The binder covers a mostly helical surface of its target, a TIGR02301 family protein, where leucines, alanines and a tryptophan lie among charged side chains. It is a 68-residue minibinder that meets this surface mainly through its first helix.

Target sequence: MSGLPARAQSAAPGQETPAAPYDADLQRLAEVLGSLQYLRTVCGANEGQKWRSEMQALIDAEAPSGERRRQIVARYNRGYRGFEQTYRTCTPAADLAIRRYLEEGARIAREITARYAN

Starting binder sequence: QPEDDPSLYSEDEQLHIALGRLILVRRFGPFARSLTLAYVRYVHDRGYEIKSAEQVLELAREYRRARQ

Predicted structure:
């Protein structure tokens, strides 16, 4: 399985970042990245773990430990596993989903940056 | 700035660039906004996956130094 572990190693025991108004958007973005990691692999993009790595860089910057991190990682894994069960080969439906997820992911990332850049 | 226009990039590049900008801003705050231009150009030319906010910042600094 190529997904992220549900609980990442953390350097700050007992410390949590507080919930943010964009957490729903961030969780959806994580789910999009998980879906892309699976679908792009099935469709032969030869990207290795690119989307997993970028997701991890994002969450290290946003929620390096604690319950927020665990929830976001779980959402990434949900996106990955959701397609692993259904899409075994690269079909036109998988190609369409990839395009829609790329567009949605970019839109979400831009919205968080524009509205919540602190 | 014209290079920040998402229509200039493929769908893959748009998400990658948008993630890089988000990671910088979340890790480093508003200061990182001025480094995003250098990051956008440098990452676009190199096709990199992002592994950390620190990597993205170093790439942006490297690009800015090369343009002195």
């Amino acid at each position: 399985m190529s997904g992220l572990p549900a609980r990442a190693q953390s350097a700050a025991p007992g410390q949590e970042t507080p919930a943010a108004p964009y957490d729903a958007d961030l969780q959806r973005l994580a789910e999009v990245l998980g879906s892309l990691q699976y679908l792009r692999t099935v469709c032969g993009a030869n990207e290795g773990q690119k989307w997993r790595s970028e997701m991890q860089a994002l969450i290290d910057a946003e929620a390096p430990s604690g319950e927020r991190r665990r929830q976001i990682v779980a959402r990434y894994n949900r996106g990955y596993r959701g397609f692993e069960q259904t899409y075994r080969t690269c079909t036109p439906a998988a190609d369409l989903a990839i395009r829609r997820y790329l567009e949605e992911g970019a839109r979400i990332a831009r919205e968080i940056t524009a509205r919540y850049a602190n | 700035q014209p290079e920040d226009d998402p229509s200039l990039y493929s769908e893959d590049e748009q998400l990658h660039i948008a993630l890089g900008r988000l990671i910088l801003v979340r890790r480093f705050g508003p200061f990182a906004r001025s480094l995003t231009l250098a990051y956008v150009r440098y990452v676009h030319d190199r096709g990199y996956e992002i592994k950390s906010a620190e990597q993205v910042l170093e790439l942006a600094r490297e690009y800015r130094r090369a343009r002195q």

All structures and binding outcomes here are computed predictions, not experimental measurements. Each variant is made from and compared with the current lead, initially the starting design.

## Variant 1

What is the net effect on binding of L19F?

A predicted loss. In helix 1, binder Leu19 nestles against target Leu29, Leu33 and Glu54. Phenylalanine keeps these partners and reaches target Leu58, but binder Ile50 loses its backbone hydrogen bond to target Ser53. The larger ring may shift how the binder sits.

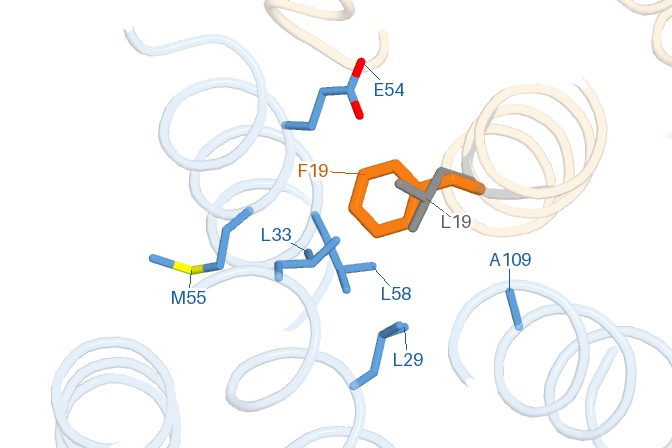
L19F is shown with the old side chain gray, the new one orange, and target residues including Leu29, Leu33 and Leu58 blue. These views use one predicted model apiece and draw its polar contacts as dashes; the text follows the consensus of the predictions, so the two can differ.

## Variant 2

Is D12Q/E49W/S52Y a stronger or weaker binder than the current lead?

Neither: it is predicted to be about on par, and is not kept. Binder Gln12 trades a salt bridge with target Arg40 for hydrogen bonds to Arg40 and Glu47, and removes a negative charge near the latter. These effects may cancel. Neither new aromatic residue holds a lasting target contact.

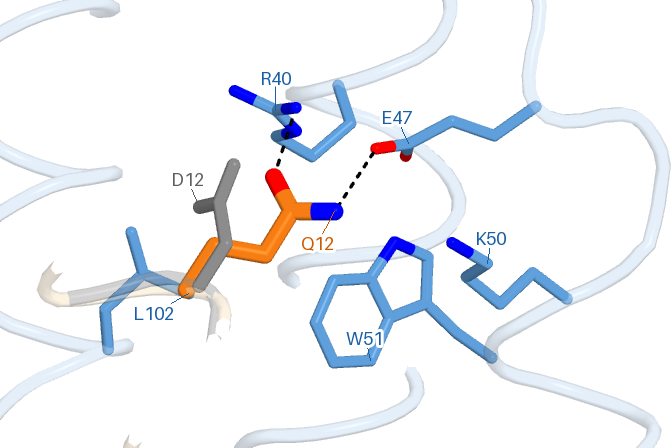
D12Q is shown with target Arg40, Glu47 and Trp51.

## Variant 3

Does E11L/L19Y/R27Q make the binder less sticky toward the target?

Yes, it is modelled as less sticky. Binder Leu11 cannot keep the salt bridge to target Arg99, and binder Gln27 lets go of target Ala61. Binder Tyr19 adds a hydrogen bond to the backbone of target Glu54, which apparently does not compensate.

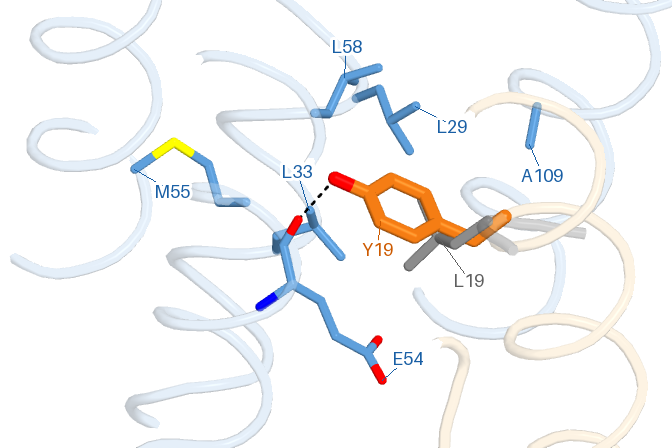
L19Y is shown with target Leu29, Leu33, Glu54 and Leu58.

## Variant 4

What happens to binding with R26D/R27L/S52V?

A large loss is predicted, with no reliable bound arrangement. In the current lead, binder Arg26 forms a salt bridge with target Glu62 and hydrogen bonds to target Tyr22 and the Tyr116 backbone. Aspartate would plausibly repel Glu62, though the other substitutions may contribute.

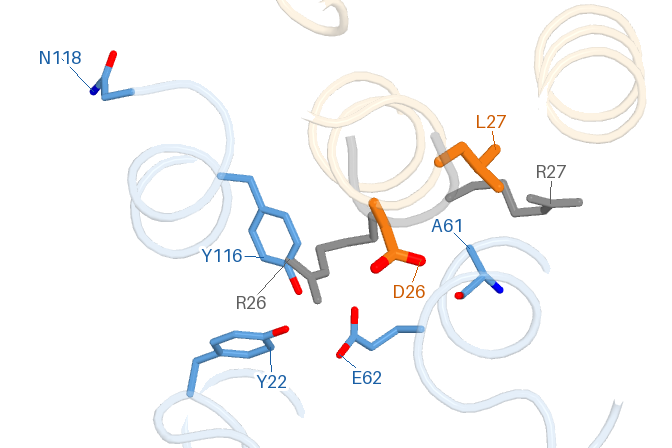
R26D/R27L is shown with target Tyr22, Ala61 and Glu62.

## Variant 5

Does R26Y/I50K bind more strongly or more weakly?

Far more weakly, by prediction, and its placement is uncertain. Tyrosine cannot supply the charge that pairs with target Glu62, while lysine replaces a binder loop isoleucine resting against target Glu54. Either change could be responsible.

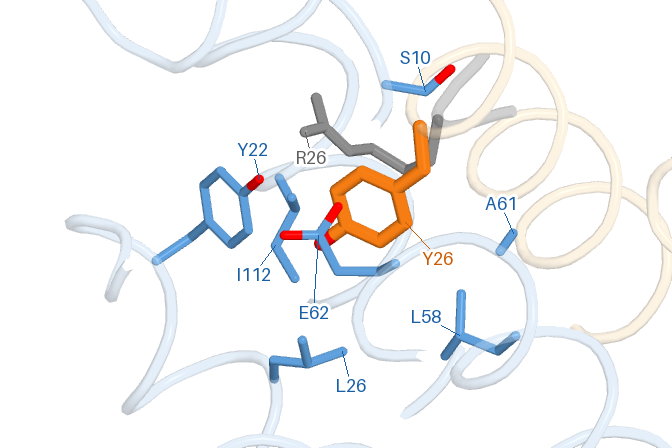
R26Y is shown with target Tyr22, Leu58 and Glu62.

## Variant 6

Is the binder less sticky with P6F/I50L/R64A?

Yes, it is expected to be. Binder Phe6 gains contact with target Arg110, and position 64 stays off the interface. Binder Leu50 only grazes target Ser53 and Glu54, losing isoleucine's backbone hydrogen bond and packing, so side-chain shape may matter in this loop.

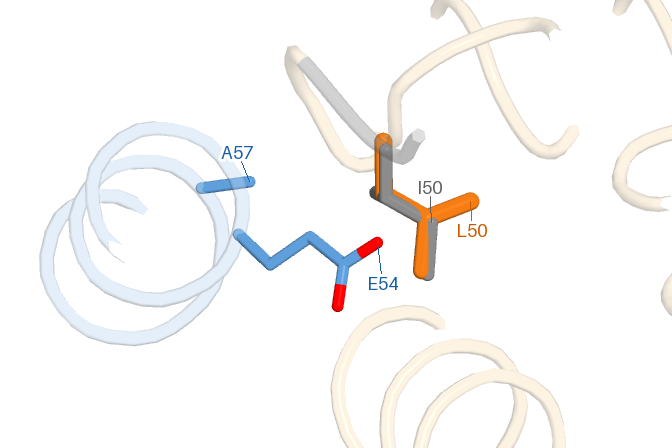
I50L is shown with target Glu54 and Ala57.

## Variant 7

What net change in binding follows Q14D/R26L/R27W?

A large predicted loss. Binder Asp14 gains a salt bridge to target Arg110, and binder Trp27 lies against target Asp60 and Ala61. However, binder Leu26 touches arginine's former partners without its salt bridge or hydrogen bonds, and binder Ile50 loses its contacts. Nonpolar packing seems a poor replacement for Arg26's polar bonds.

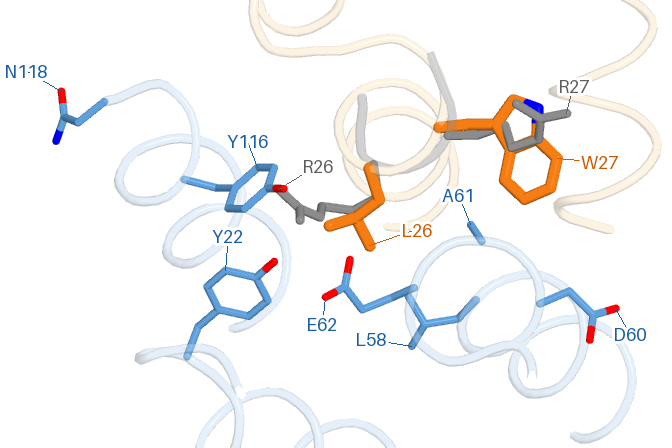
R26L/R27W is shown with target Tyr22, Asp60, Ala61 and Glu62.

## Variant 8

Is R41F/K51H/A66R stronger or weaker than the current lead?

Stronger, as modelled, and it becomes the current lead. None of the new side chains, in helix 3, a loop and helix 4, steadily touches the target. Elsewhere, binder His16 gains packing against target Glu54, as does binder Arg21 against target Thr113, suggesting an indirect benefit.

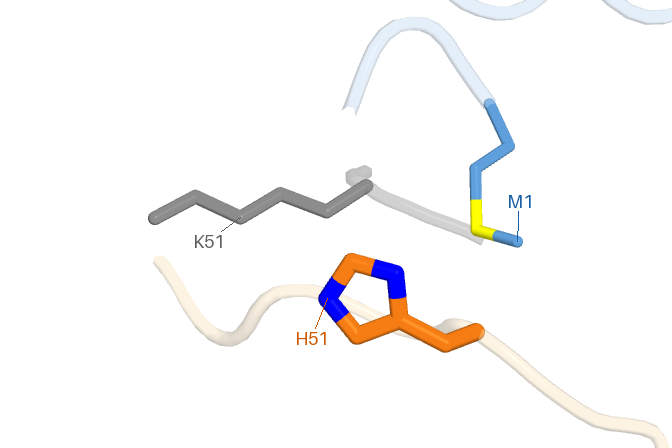
K51H is shown with target Met1, the old binder laid onto the new pose.

## Variant 9

Does H16Y/F41R/D45N reduce the binder's stickiness?

Yes, according to the prediction. Binder Tyr16 stays against target Lys50 and Glu54 but lacks histidine's hydrogen bond to Glu54 and contact with target Trp51. Away from the interface, F41R undoes part of the previous change and D45N removes a charge, so the cause is not isolated.

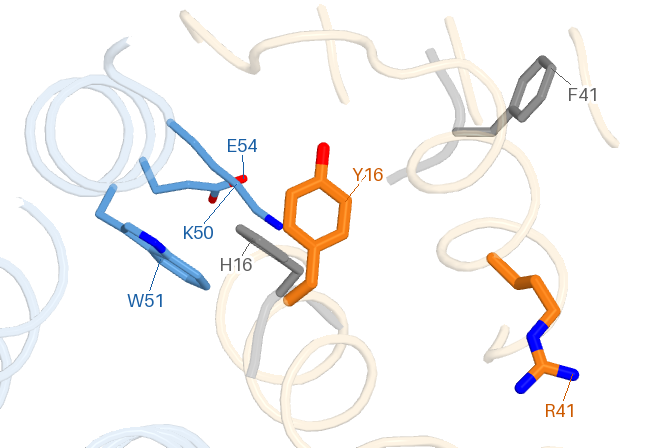
H16Y/F41R is shown with target Lys50, Trp51 and Glu54.

## Variant 10

What is the net effect of D12Y/Y39I?

A large loss in computed binding. Binder Tyr12 hydrogen-bonds to target Glu47 and Lys50 but gives up the salt bridge to target Arg40. Binder Leu19 also parts from target Leu29, suggesting that the added bulk displaces helix 1. Binder position 39 has no stable target contact but could act indirectly.

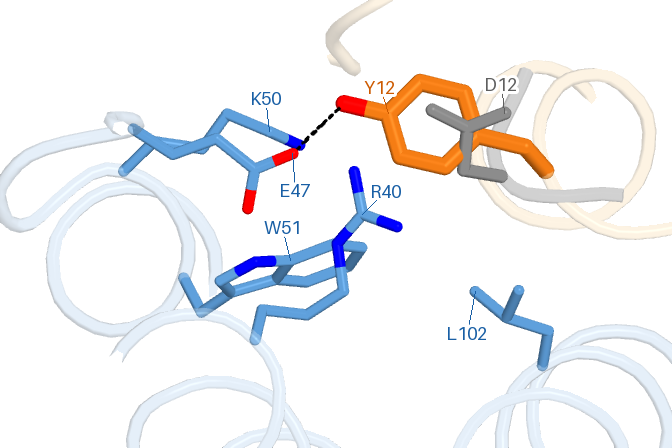
D12Y is shown with target Arg40, Glu47 and Lys50.

## Variant 11

Does E11N give a stronger or weaker binder?

A weaker one, by prediction. Binder Asn11 still touches target Leu102, but the shorter, neutral side chain loses the salt bridge to target Arg99. Nearby contacts shift too. As a lone substitution, it suggests that glutamate's charge or reach is useful here.

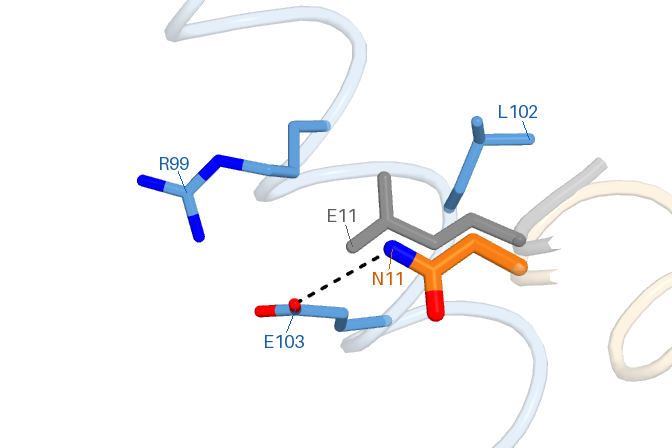
E11N is shown with target Arg99, Leu102 and Glu103.

## Variant 12

With L15R, does the binder become less sticky?

Yes, far less in the prediction, which finds no dependable complex. Binder Leu15 fits among target Trp51, Leu102, Gly105 and Ala106. Burying a long, charged side chain in that nonpolar patch is probably too costly.

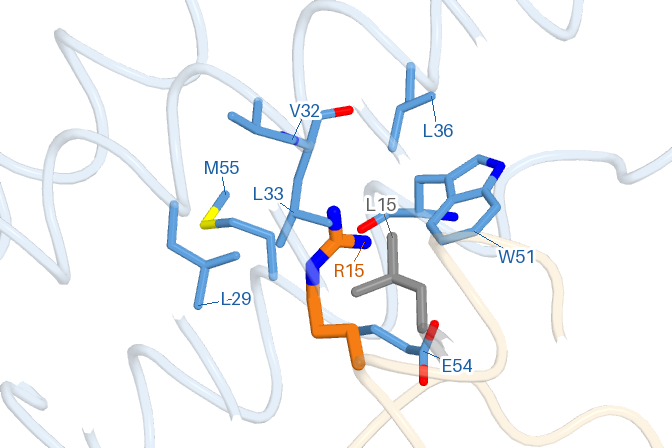
L15R is laid onto the earlier design's pose, with target Leu33, Leu36 and Trp51.

## Variant 13

How does binding change overall with E11I/I23D/H44N?

It is predicted to fall sharply, and the binder cannot be placed with confidence. Aspartate puts a charge where binder Ile23 meets target Ala57 and Leu58. The other substitutions remove the charge facing target Arg99 and replace binder His44, which has a backbone hydrogen bond to target Lys50. All may contribute.

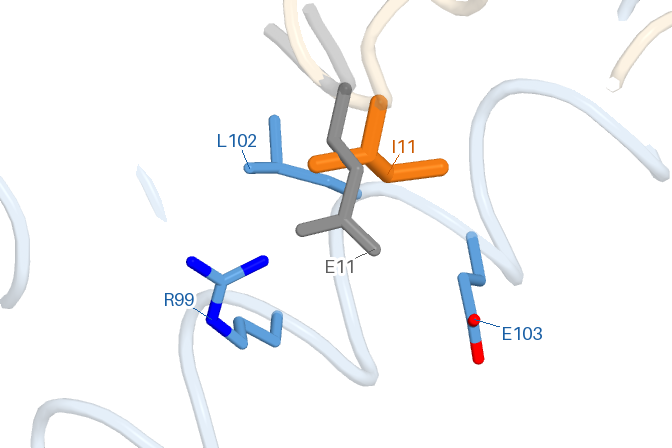
E11I is shown with target Arg99, Leu102 and Glu103.

## Variant 14

Is Y39E a stronger or weaker binder than the current lead?

Stronger, as computed, and it is carried forward. Neither side chain at this helix 3 position engages the target steadily. Binder Gln14 even loses a hydrogen bond to target Arg110, and binder His16 loses some packing, so the contacts do not explain the gain.

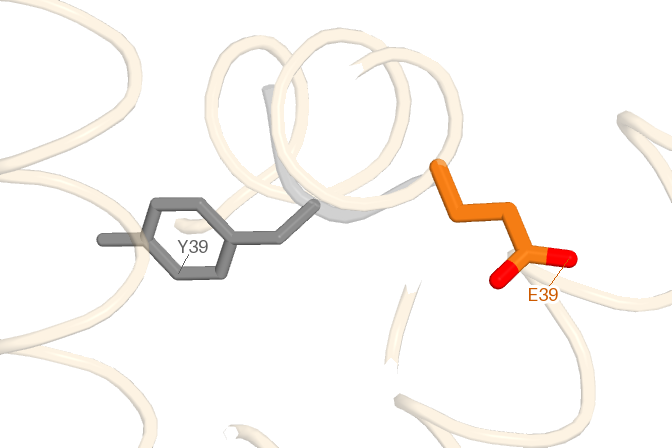
Y39E is shown with the old binder laid onto the new pose and no target residue near enough to draw.

## Variant 15

Does A18D/V25Y/R33N leave the binder less sticky?

Yes, as modelled. Binder Asp18 gains a salt bridge to target Arg110, while binder Tyr25 shifts from target Ala117 to Tyr116. In helix 2, binder Asn33 loses arginine's packing and its hydrogen bond to target Asn118. That loss, or the new charge beside target Ala106, may outweigh the gains.

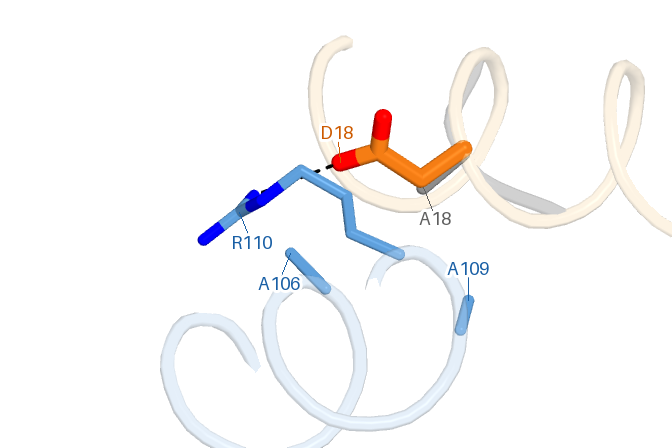
A18D is shown with target Ala106, Ala109 and Arg110.

## Variant 16

What is the net effect on binding of H16Y/Q55D?

A predicted gain, making this the current lead. Binder Tyr16 exchanges a hydrogen bond to target Glu54 for packing against it, while binder Asp55, in helix 4, stays off the interface. Binder Gln14 regains its bond to target Arg110, and binder His44 settles against target Glu54. H16Y also appears in the unfavorable variant 9, so the accompanying substitutions seem to matter.

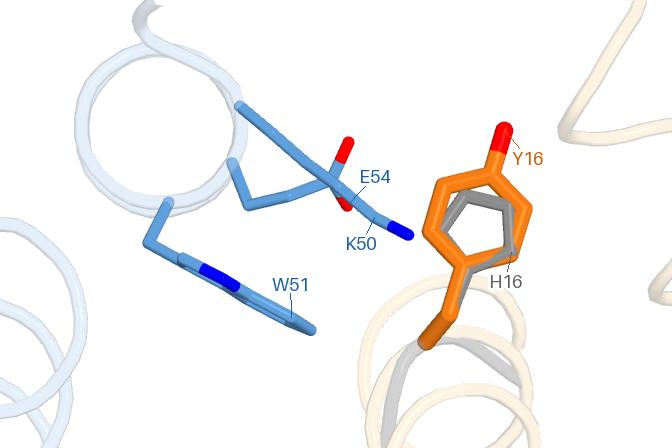
H16Y is shown with target Lys50, Trp51 and Glu54.

## Variant 17

Is E3D/R33G stronger or weaker than the current lead?

Neither: predicted binding is about equal, and the lead stands. Binder position 3, in a loop, has no persistent target contact either way. Binder Gly33 only brushes target Ala117, where arginine rests against it, suggesting that this contact is dispensable here.

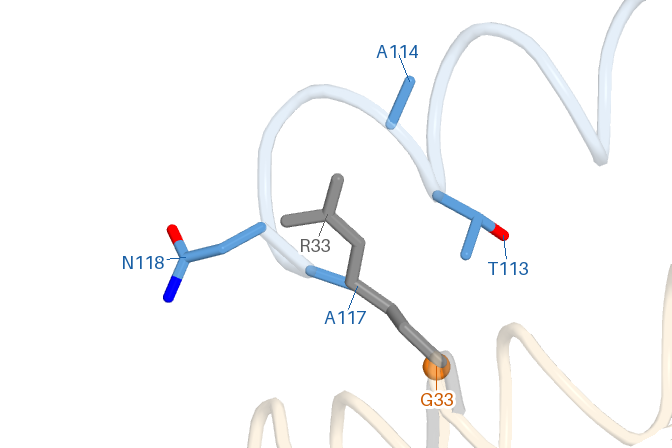
R33G is shown with target Thr113, Ala117 and Asn118.

## The resulting design

The best design is variant 16, carrying H16Y/Y39E/R41F/K51H/Q55D/A66R. It is predicted to bind far better than the start, with a confidently modelled interface.

Final sequence: QPEDDPSLYSEDEQLYIALGRLILVRRFGPFARSLTLAEVFYVHDRGYEIHSAEDVLELAREYRRRRQ

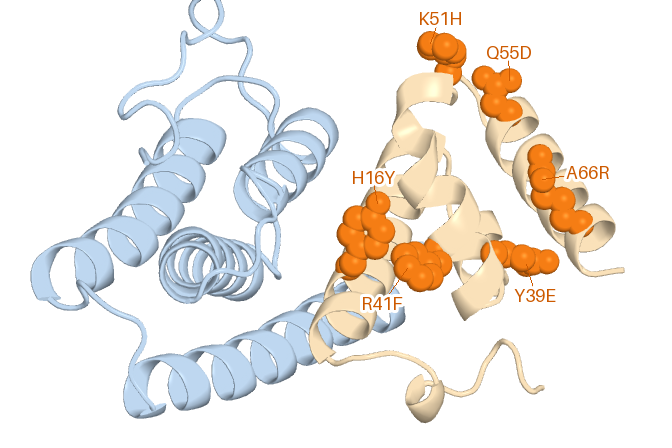
The final complex is shown with the target pale blue, the binder pale orange and the substituted side chains as orange spheres.

## What this target wants

The predictions favor a helix with an aliphatic face. Binder Leu15, Leu19, Leu22 and Ile23 cover the target patch that includes Leu29, Leu33, Trp51, Leu58, Leu102 and Ile112. Complementary charges flank this face: binder Asp12 pairs with target Arg40, and binder Arg26 with target Glu62. Glutamate is also favored at binder position 11, although in the final model it touches target Arg99 without a salt bridge. Position 16 can take histidine or tyrosine, depending on context.

On the binder, the predictions argue against charge at positions 15 and 23, aromatic rings at 19, tyrosine at 12, and replacing Arg26 or Ile50, though of these only L15R and L19F are tested alone. Extra contacts do not guarantee better predicted binding. Every retained substitution except H16Y lies outside the direct interface, so the favored approach is to preserve the core face and its flanking charges while varying the surrounding scaffold.